The target was an FCP1 homology domain-containing protein from Ammoniphilus. Its binding site, formed mostly by loops, combined a cluster of aspartates with aromatic and aliphatic side chains.

Target sequence: MKVIFLDIDGVMITGSYRKISSQYDGYAFDPTAVEHLKEIIVKTGTYIVVSSTWRKAGFARLKTMFEANGIYEGLIGQTPVLEYSRRGEEIKEYLAEAQYDPTTKVEKFVILDDLNDMGELLPYLVQTNWMVGLNQEAKEKVIEMLK

The starting design was a helical minibinder of 94 residues: QFYALFDGSVEQAKAVLAFIAYAVEKFGVGGAPITVEELANMSIDEIIALMERIIEAIENVEDKTEEDLEDLHFAQFLLRQVERRAEVYRRAQQ

Backbone model:
Amino acid sequence: MKVIFLDIDGVMITGSYRKISSQYDGYAFDPTAVEHLKEIIVKTGTYIVVSSTWRKAGFARLKTMFEANGIYEGLIGQTPVLEYSRRGEEIKEYLAEAQYDPTTKVEKFVILDDLNDMGELLPYLVQTNWMVGLNQEAKEKVIEMLK
Amino acid sequence: QFYALFDGSVEQAKAVLAFIAYAVEKFGVGGAPITVEELANMSIDEIIALMERIIEAIENVEDKTEEDLEDLHFAQFLLRQVERRAEVYRRAQQ
Repeated sequence: MKVIFLDIDGVMITGSYRKISSQYDGYAFDPTAVEHLKEIIVKTGTYIVVSSTWRKAGFARLKTMFEANGIYEGLIGQTPVLEYSRRGEEIKEYLAEAQYDPTTKVEKFVILDDLNDMGELLPYLVQTNWMVGLNQEAKEKVIEMLK
Repeated sequence: QFYALFDGSVEQAKAVLAFIAYAVEKFGVGGAPITVEELANMSIDEIIALMERIIEAIENVEDKTEEDLEDLHFAQFLLRQVERRAEVYRRAQQ
């Protein structure tokens, strides 16, 4: 399968769109980022694995958050929380675990994050500016990398 | 030091400090206004502690306006940004 390892803060929640959600305690996703993510899913067939600190509240809460923002498909999981670890280490742990099941084996992936603490996974990063998040330029890079 | 958290992006770093200065004044944190230049001379830990005090001050506002709630959520968003970036920065110093 193809996977996007998706951060939320600085990617889906941006400094430019400051609208409080009516459905959870926090900001709504930037509607531009939502439309771009949906287009990426349609064009590439990718799935979404959340790498954000928001995942610490559990997958059911992430699913509610995505549905509140109009994203009903593609979200399949989250990276493990590893204490004192870089984001790239958590992503590597997910990849290592997923490889042992043919239904979860990741054959292609991209990382969407506004930080670069990816270690050896740095070549897979599309780094965003937290003010704008998943914009047109980032979307185009992700689609190209997932071809 | 705070500017290093944003990969040298002056624009991103100043946006955070400008919000902190605004919130200190609006919510009466510490009893006196503070400038972006004064904030830029504070340690990362001092800035984090100040952001935590700002969040607490907003949480204690009675009959919050919609703008107060937007400020609260933005303070929380920026604190998550700063805390993660501070952790990444400290690891890079090893």

All structures and effects described here came from computer predictions of the interface, not from measurements.

The binder's fifth helix ran across the site, from target Ile20 and Tyr27 past Asp9 to Asp117 and Tyr84, while its first two helices met target Trp130. Each round mutated the current lead, initially this starting design.

Round 1 introduced E70F and Q81H, and the variant was predicted to bind far more weakly than the current lead. Binder Glu70 had touched target Ile20 and Tyr27, while Gln81 had hydrogen-bonded to target Asp114 and rested against Trp130. The variant could not be placed reliably, leaving the cause unclear.

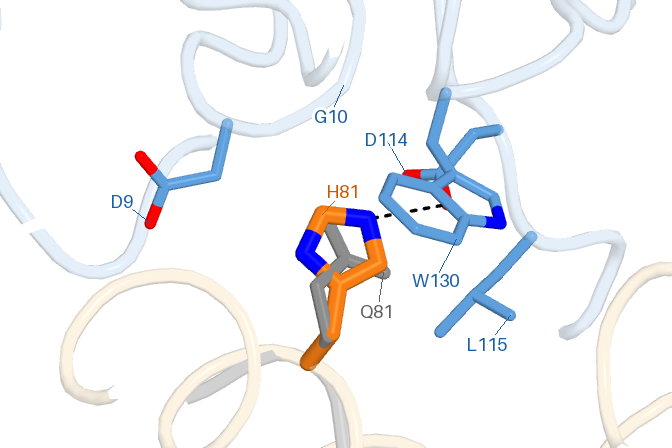
Q81H is shown with the old side chain in gray, the new one in orange, and target residues including Asp9, Asp114 and Trp130 in blue. Throughout, dashed lines are the polar contacts of just the one model drawn; the text counts only contacts that most of the models share.

With A15V and A57V in round 2, predicted binding improved. Val15, in the binder's second helix, lay against target Trp130 as alanine had, perhaps covering the ring more fully. Binder Val57, in the fourth helix, made no lasting target contact, and binder Phe77 newly reached target Thr14. Neither mutation was tested alone, and both were carried forward.

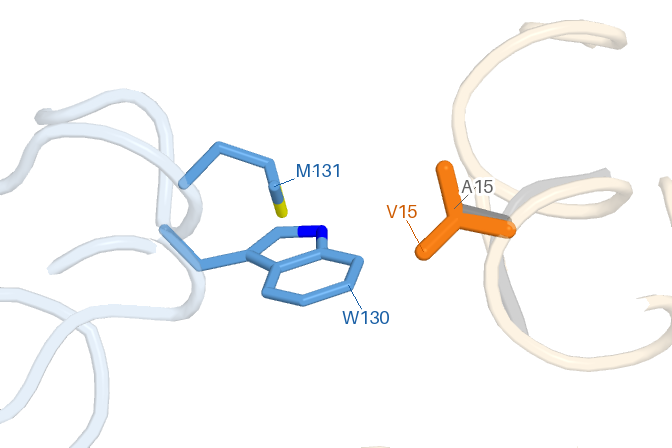
A15V is shown beside target Trp130 and Met131.

In round 3, the binder bearing L69E and V88Q was expected to stick less well than the current lead. Binder position 69 only grazed target Ile20 either way. Farther along the fifth helix, Gln88 kept valine's contact with target Asp117, added Leu115 and hydrogen-bonded to Asn116. These added contacts did not explain the decline.

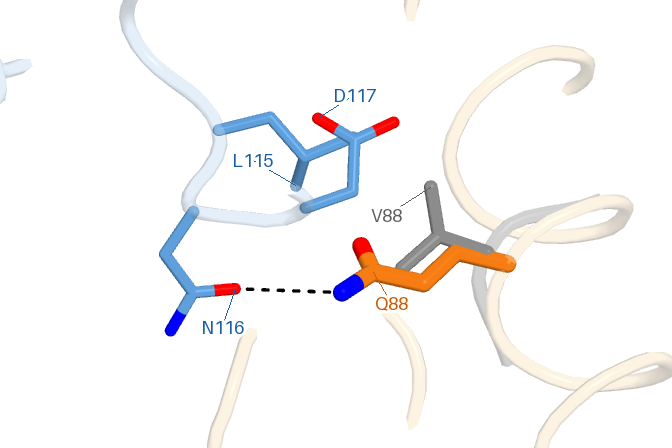
V88Q is shown with target Leu115, Asn116 and Asp117.

The computed verdict on H73Q and V88Q in round 4 was reduced binding. Binder His73 had nestled among target Ile20, Asp25, Gly26 and Tyr27. Glutamine kept those neighbours and hydrogen-bonded to Asp25, but the backbone hydrogen bond between binder Glu70 and target Tyr27 disappeared. A flexible amide may have fitted this loop less well than a ring, although binder Gln88, again bonded to target Asp117's neighbour Asn116, could also have been responsible.

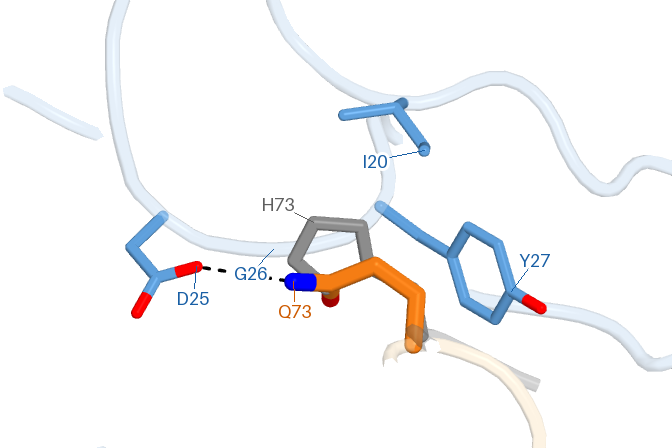
H73Q is shown among target Ile20, Asp25, Gly26 and Tyr27.

For H73Q and A92R in round 5, the prediction was a large loss of binding. Binder Arg92 hydrogen-bonded to target Asn116, where alanine had made no steady contact. However, binder Gln73 lacked histidine's contacts with target Asp25 and Gly26, and target Tyr27 traded its backbone hydrogen bonds with binder Glu70 and Phe74 for ones with Gln73 and Phe77. The helix had apparently shifted.

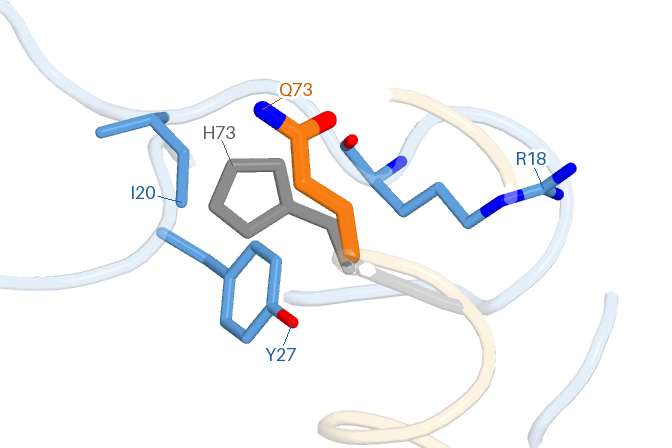
H73Q is shown near target Arg18, Ile20 and Tyr27, with the old binder laid onto the new pose.

Round 6's variant, F74V with R91K, was modelled as binding much more weakly. Binder Val74 kept target Arg18 and the backbone hydrogen bond with Tyr27, but no longer lay against that tyrosine. Binder Arg91 had touched target Tyr84 and Ser85 and bonded to the Tyr84 backbone, whereas lysine merely brushed Ser85 and Arg86. Both ends of the interface thus lost contacts, and either could have mattered.

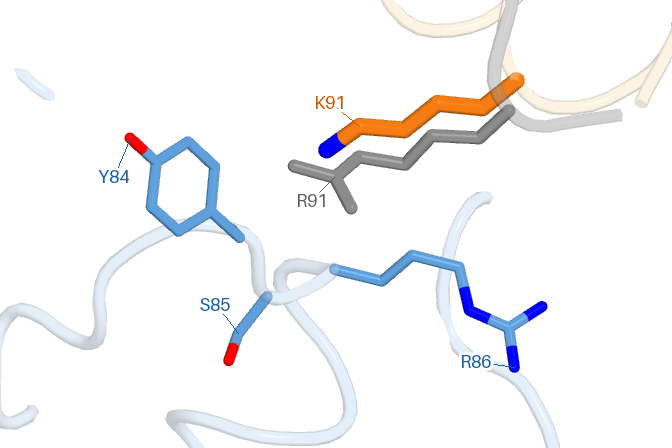
R91K is shown beside target Tyr84, Ser85 and Arg86.

Round 7 paired R84M with R91K, and predicted binding was far weaker than the current lead's. Binder Arg84 had formed salt bridges with target Asp7, Asp113, Asp114 and Asp117, despite the nearby positive charge of target Arg87. Neutral methionine cannot make such bridges, a plausible cause, but no dependable pose emerged and Lys91 remained suspect too.

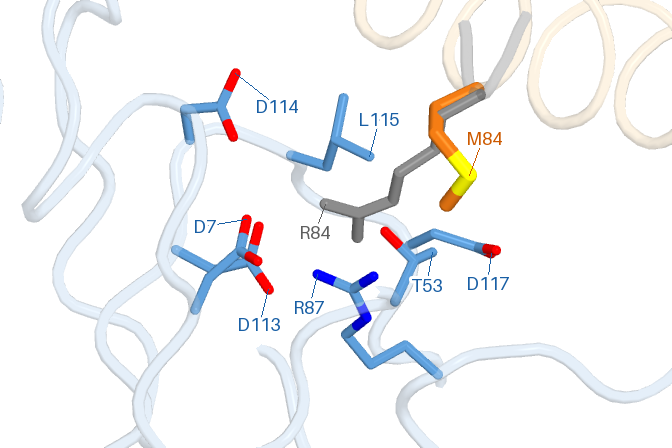
R84M is shown with target Asp7, Arg87, Asp113, Asp114 and Asp117.

With F74E and R80V in round 8, computed binding suffered badly. Binder Glu74 gained a salt bridge to target Arg18 and a hydrogen bond to Tyr27, but gave up the aromatic packing there. Binder Val80 still touched target Asp9, without arginine's salt bridge or its reach to Trp54. The new polar contacts seemingly could not repay those losses.

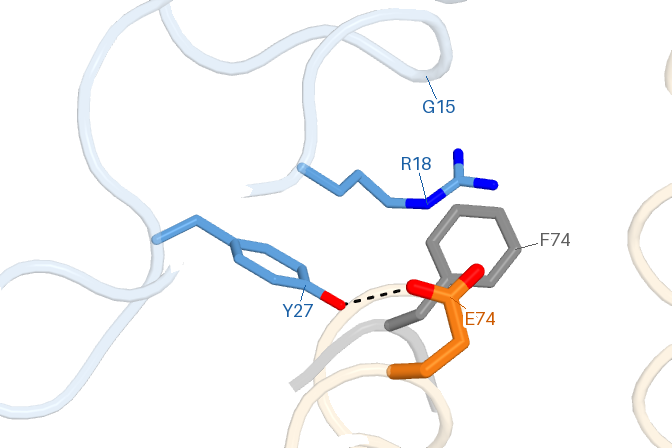
F74E is shown with target Gly15, Arg18 and Tyr27.

In round 9, the binder carrying Q12E and R84Q was predicted to hold the target far less well than the current lead. Glu12, in the binder's second helix, preserved hydrogen bonding to target Trp130. Binder Gln84 retained only target Leu115, losing every aspartate bridge. That lost charge pairing was the likelier cause, even though binder Arg91 now bridged to target Asp117.

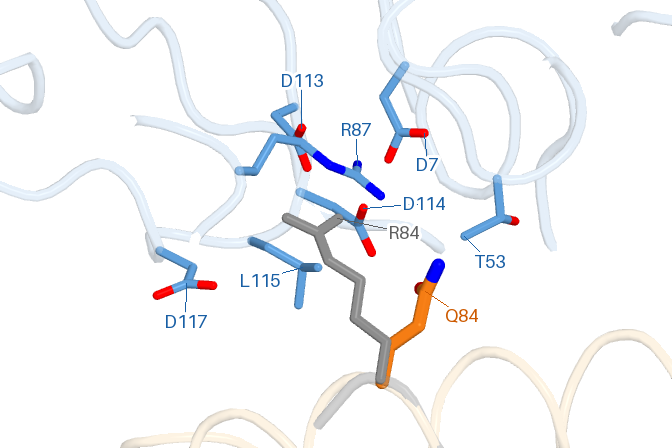
R84Q is shown with target Asp7, Asp113, Asp114, Leu115 and Asp117.

The modelled verdict on Q12I and E70W in round 10 was sharply reduced binding. Isoleucine could not replace binder Gln12's side-chain hydrogen bonding at target Trp130, and tryptophan added bulk where binder Glu70 had met target Ile20. As with the aromatic residue at position 70 in round 1, no trustworthy pose resulted, so crowding remained a guess.

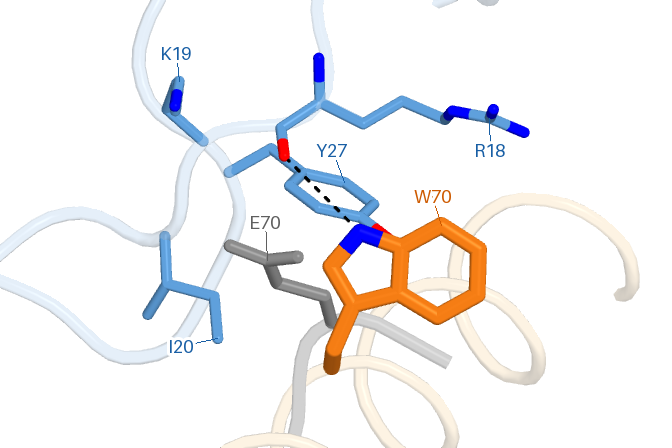
E70W is shown near target Arg18, Lys19, Ile20 and Tyr27.

For Q12E and R80Q in round 11, the prediction was a loss of binding. Binder Glu12 again held target Trp130. Binder Gln80 touched target Asp9 and hydrogen-bonded to Thr53, but lacked the salt bridge and the Trp54 contact. Since round 9 shared Q12E and fell further, glutamine appeared more costly at binder position 84 than at 80.

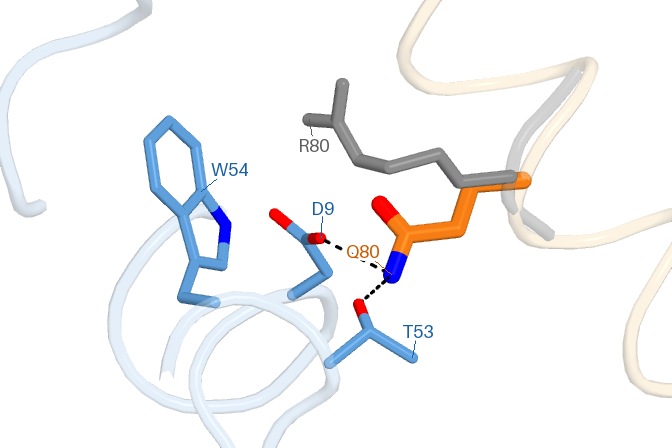
R80Q is shown with target Asp9, Thr53 and Trp54.

Round 12's variant, F74V with F77Y, was expected to bind much more weakly. Binder Phe77 had sat among target Asp9, Ile13, Thr14, Gly15 and Trp130, where an added hydroxyl might have lacked room. Yet F74V had already accompanied a large loss, and the pose was too uncertain to settle the matter.

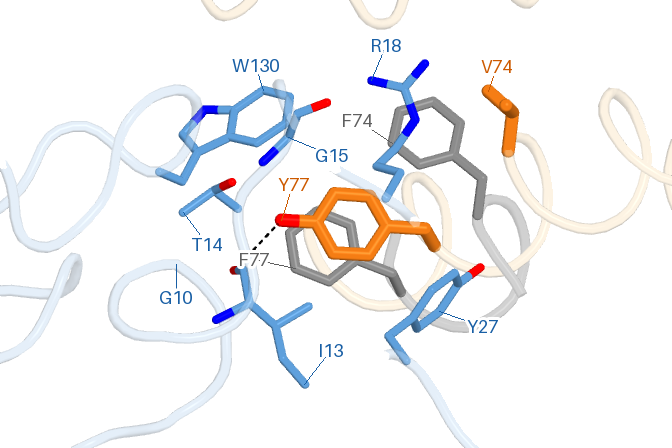
F77Y and F74V are shown with target Ile13, Thr14, Arg18, Tyr27 and Trp130.

Round 13 brought Q1N and Q81L, and the variant was predicted to bind far more tightly than the current lead. Binder position 1, in a loop, had no stable target contact before or after. Binder Gln81 had by then touched only target Trp130, without its original hydrogen bond, whereas leucine fitted against both Trp130 and Asp9. Replacing an underused polar group with a nonpolar one probably helped, although Q81L was not isolated. Both mutations joined the current lead.

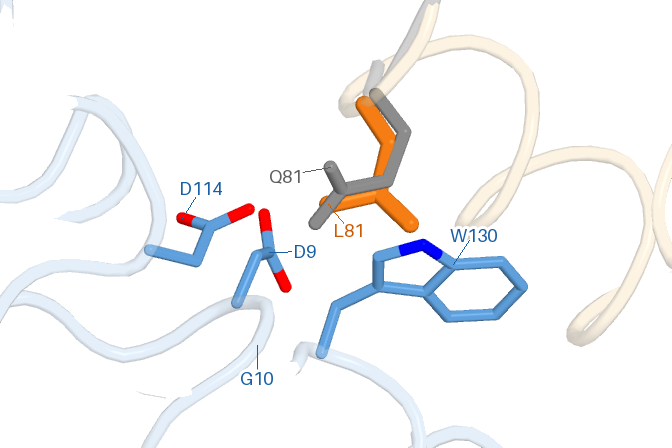
Q81L is shown with target Asp9, Gly10, Asp114 and Trp130.

With F77M and L81Q in round 14, predicted binding fell steeply. Binder Met77 kept only target Trp130, losing the ring's contacts with Asp9, Ile13, Thr14, Gly15 and Tyr27. Binder Gln81 exchanged leucine's packing for hydrogen bonds to target Asp114 and the Asp9 backbone. Close nonpolar fit seemed to be worth more here than those bonds.

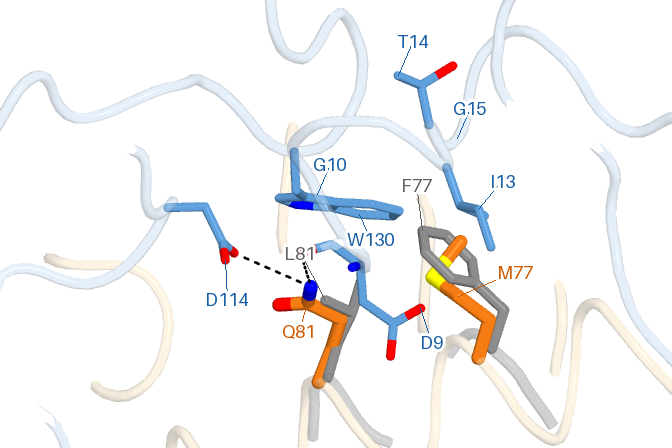
F77M and L81Q are shown with target Asp9, Ile13, Thr14, Asp114 and Trp130.

In round 15, the binder bearing L78E and R84Y was computed to stick far less well than the current lead. Glutamate put a charge where binder Leu78 had leaned on target Trp130, and tyrosine removed the positive charge facing the target's aspartates. Either could have hurt, but there was no reliable pose to examine.

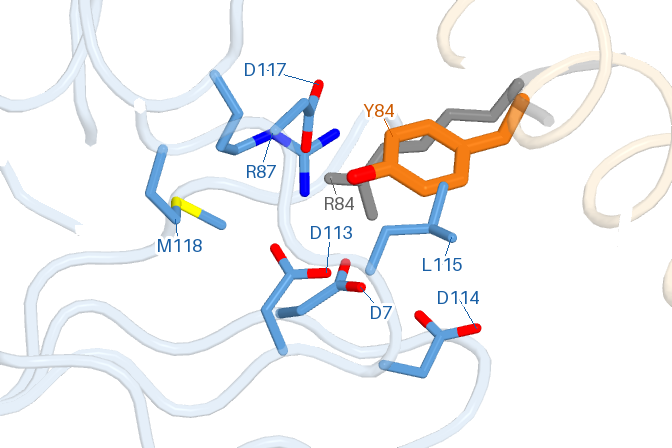
R84Y is shown near target Asp7, Asp113, Asp114 and Asp117, with the variant laid onto the earlier design's pose.

The best design came from round 13. It carried Q1N, A15V, A57V and Q81L, had a confidently modelled interface, and was predicted to bind far better than the starting design.

Final sequence: NFYALFDGSVEQAKVVLAFIAYAVEKFGVGGAPITVEELANMSIDEIIALMERIIEVIENVEDKTEEDLEDLHFAQFLLRLVERRAEVYRRAQQ

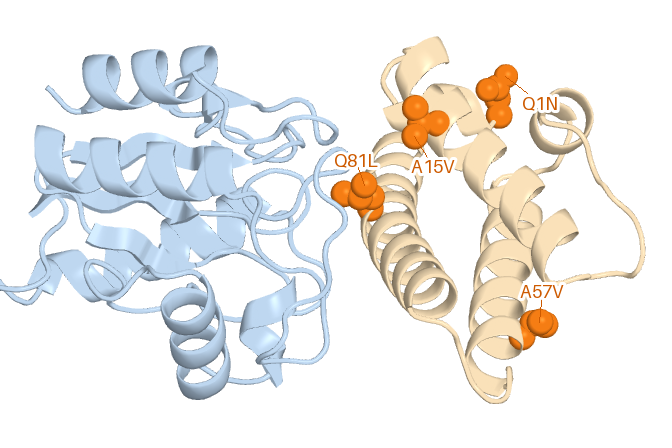
The whole final complex is shown with the target in pale blue, the binder in pale orange, and side chains that differ from the start as orange spheres.

Because mutations came in pairs, the lessons for single positions remained inferences. The predictions favored nonpolar binder side chains around target Trp130, with Val15 and Leu81 joining Phe6, Val16 and Leu78, and Gln12 supplying a hydrogen bond. They favored rings at binder His73, Phe74 and Phe77 against the target loops from Ile13 to Tyr27. They also favored arginine at binder position 84 for the target's aspartate cluster, at 80 for target Asp9 and, less certainly, at 91 for target Tyr84. They disfavored variants that removed those arginines or rings, put aromatic bulk at binder position 70, or made binder positions 77, 78, 81 or 88 more polar, even when new hydrogen bonds formed.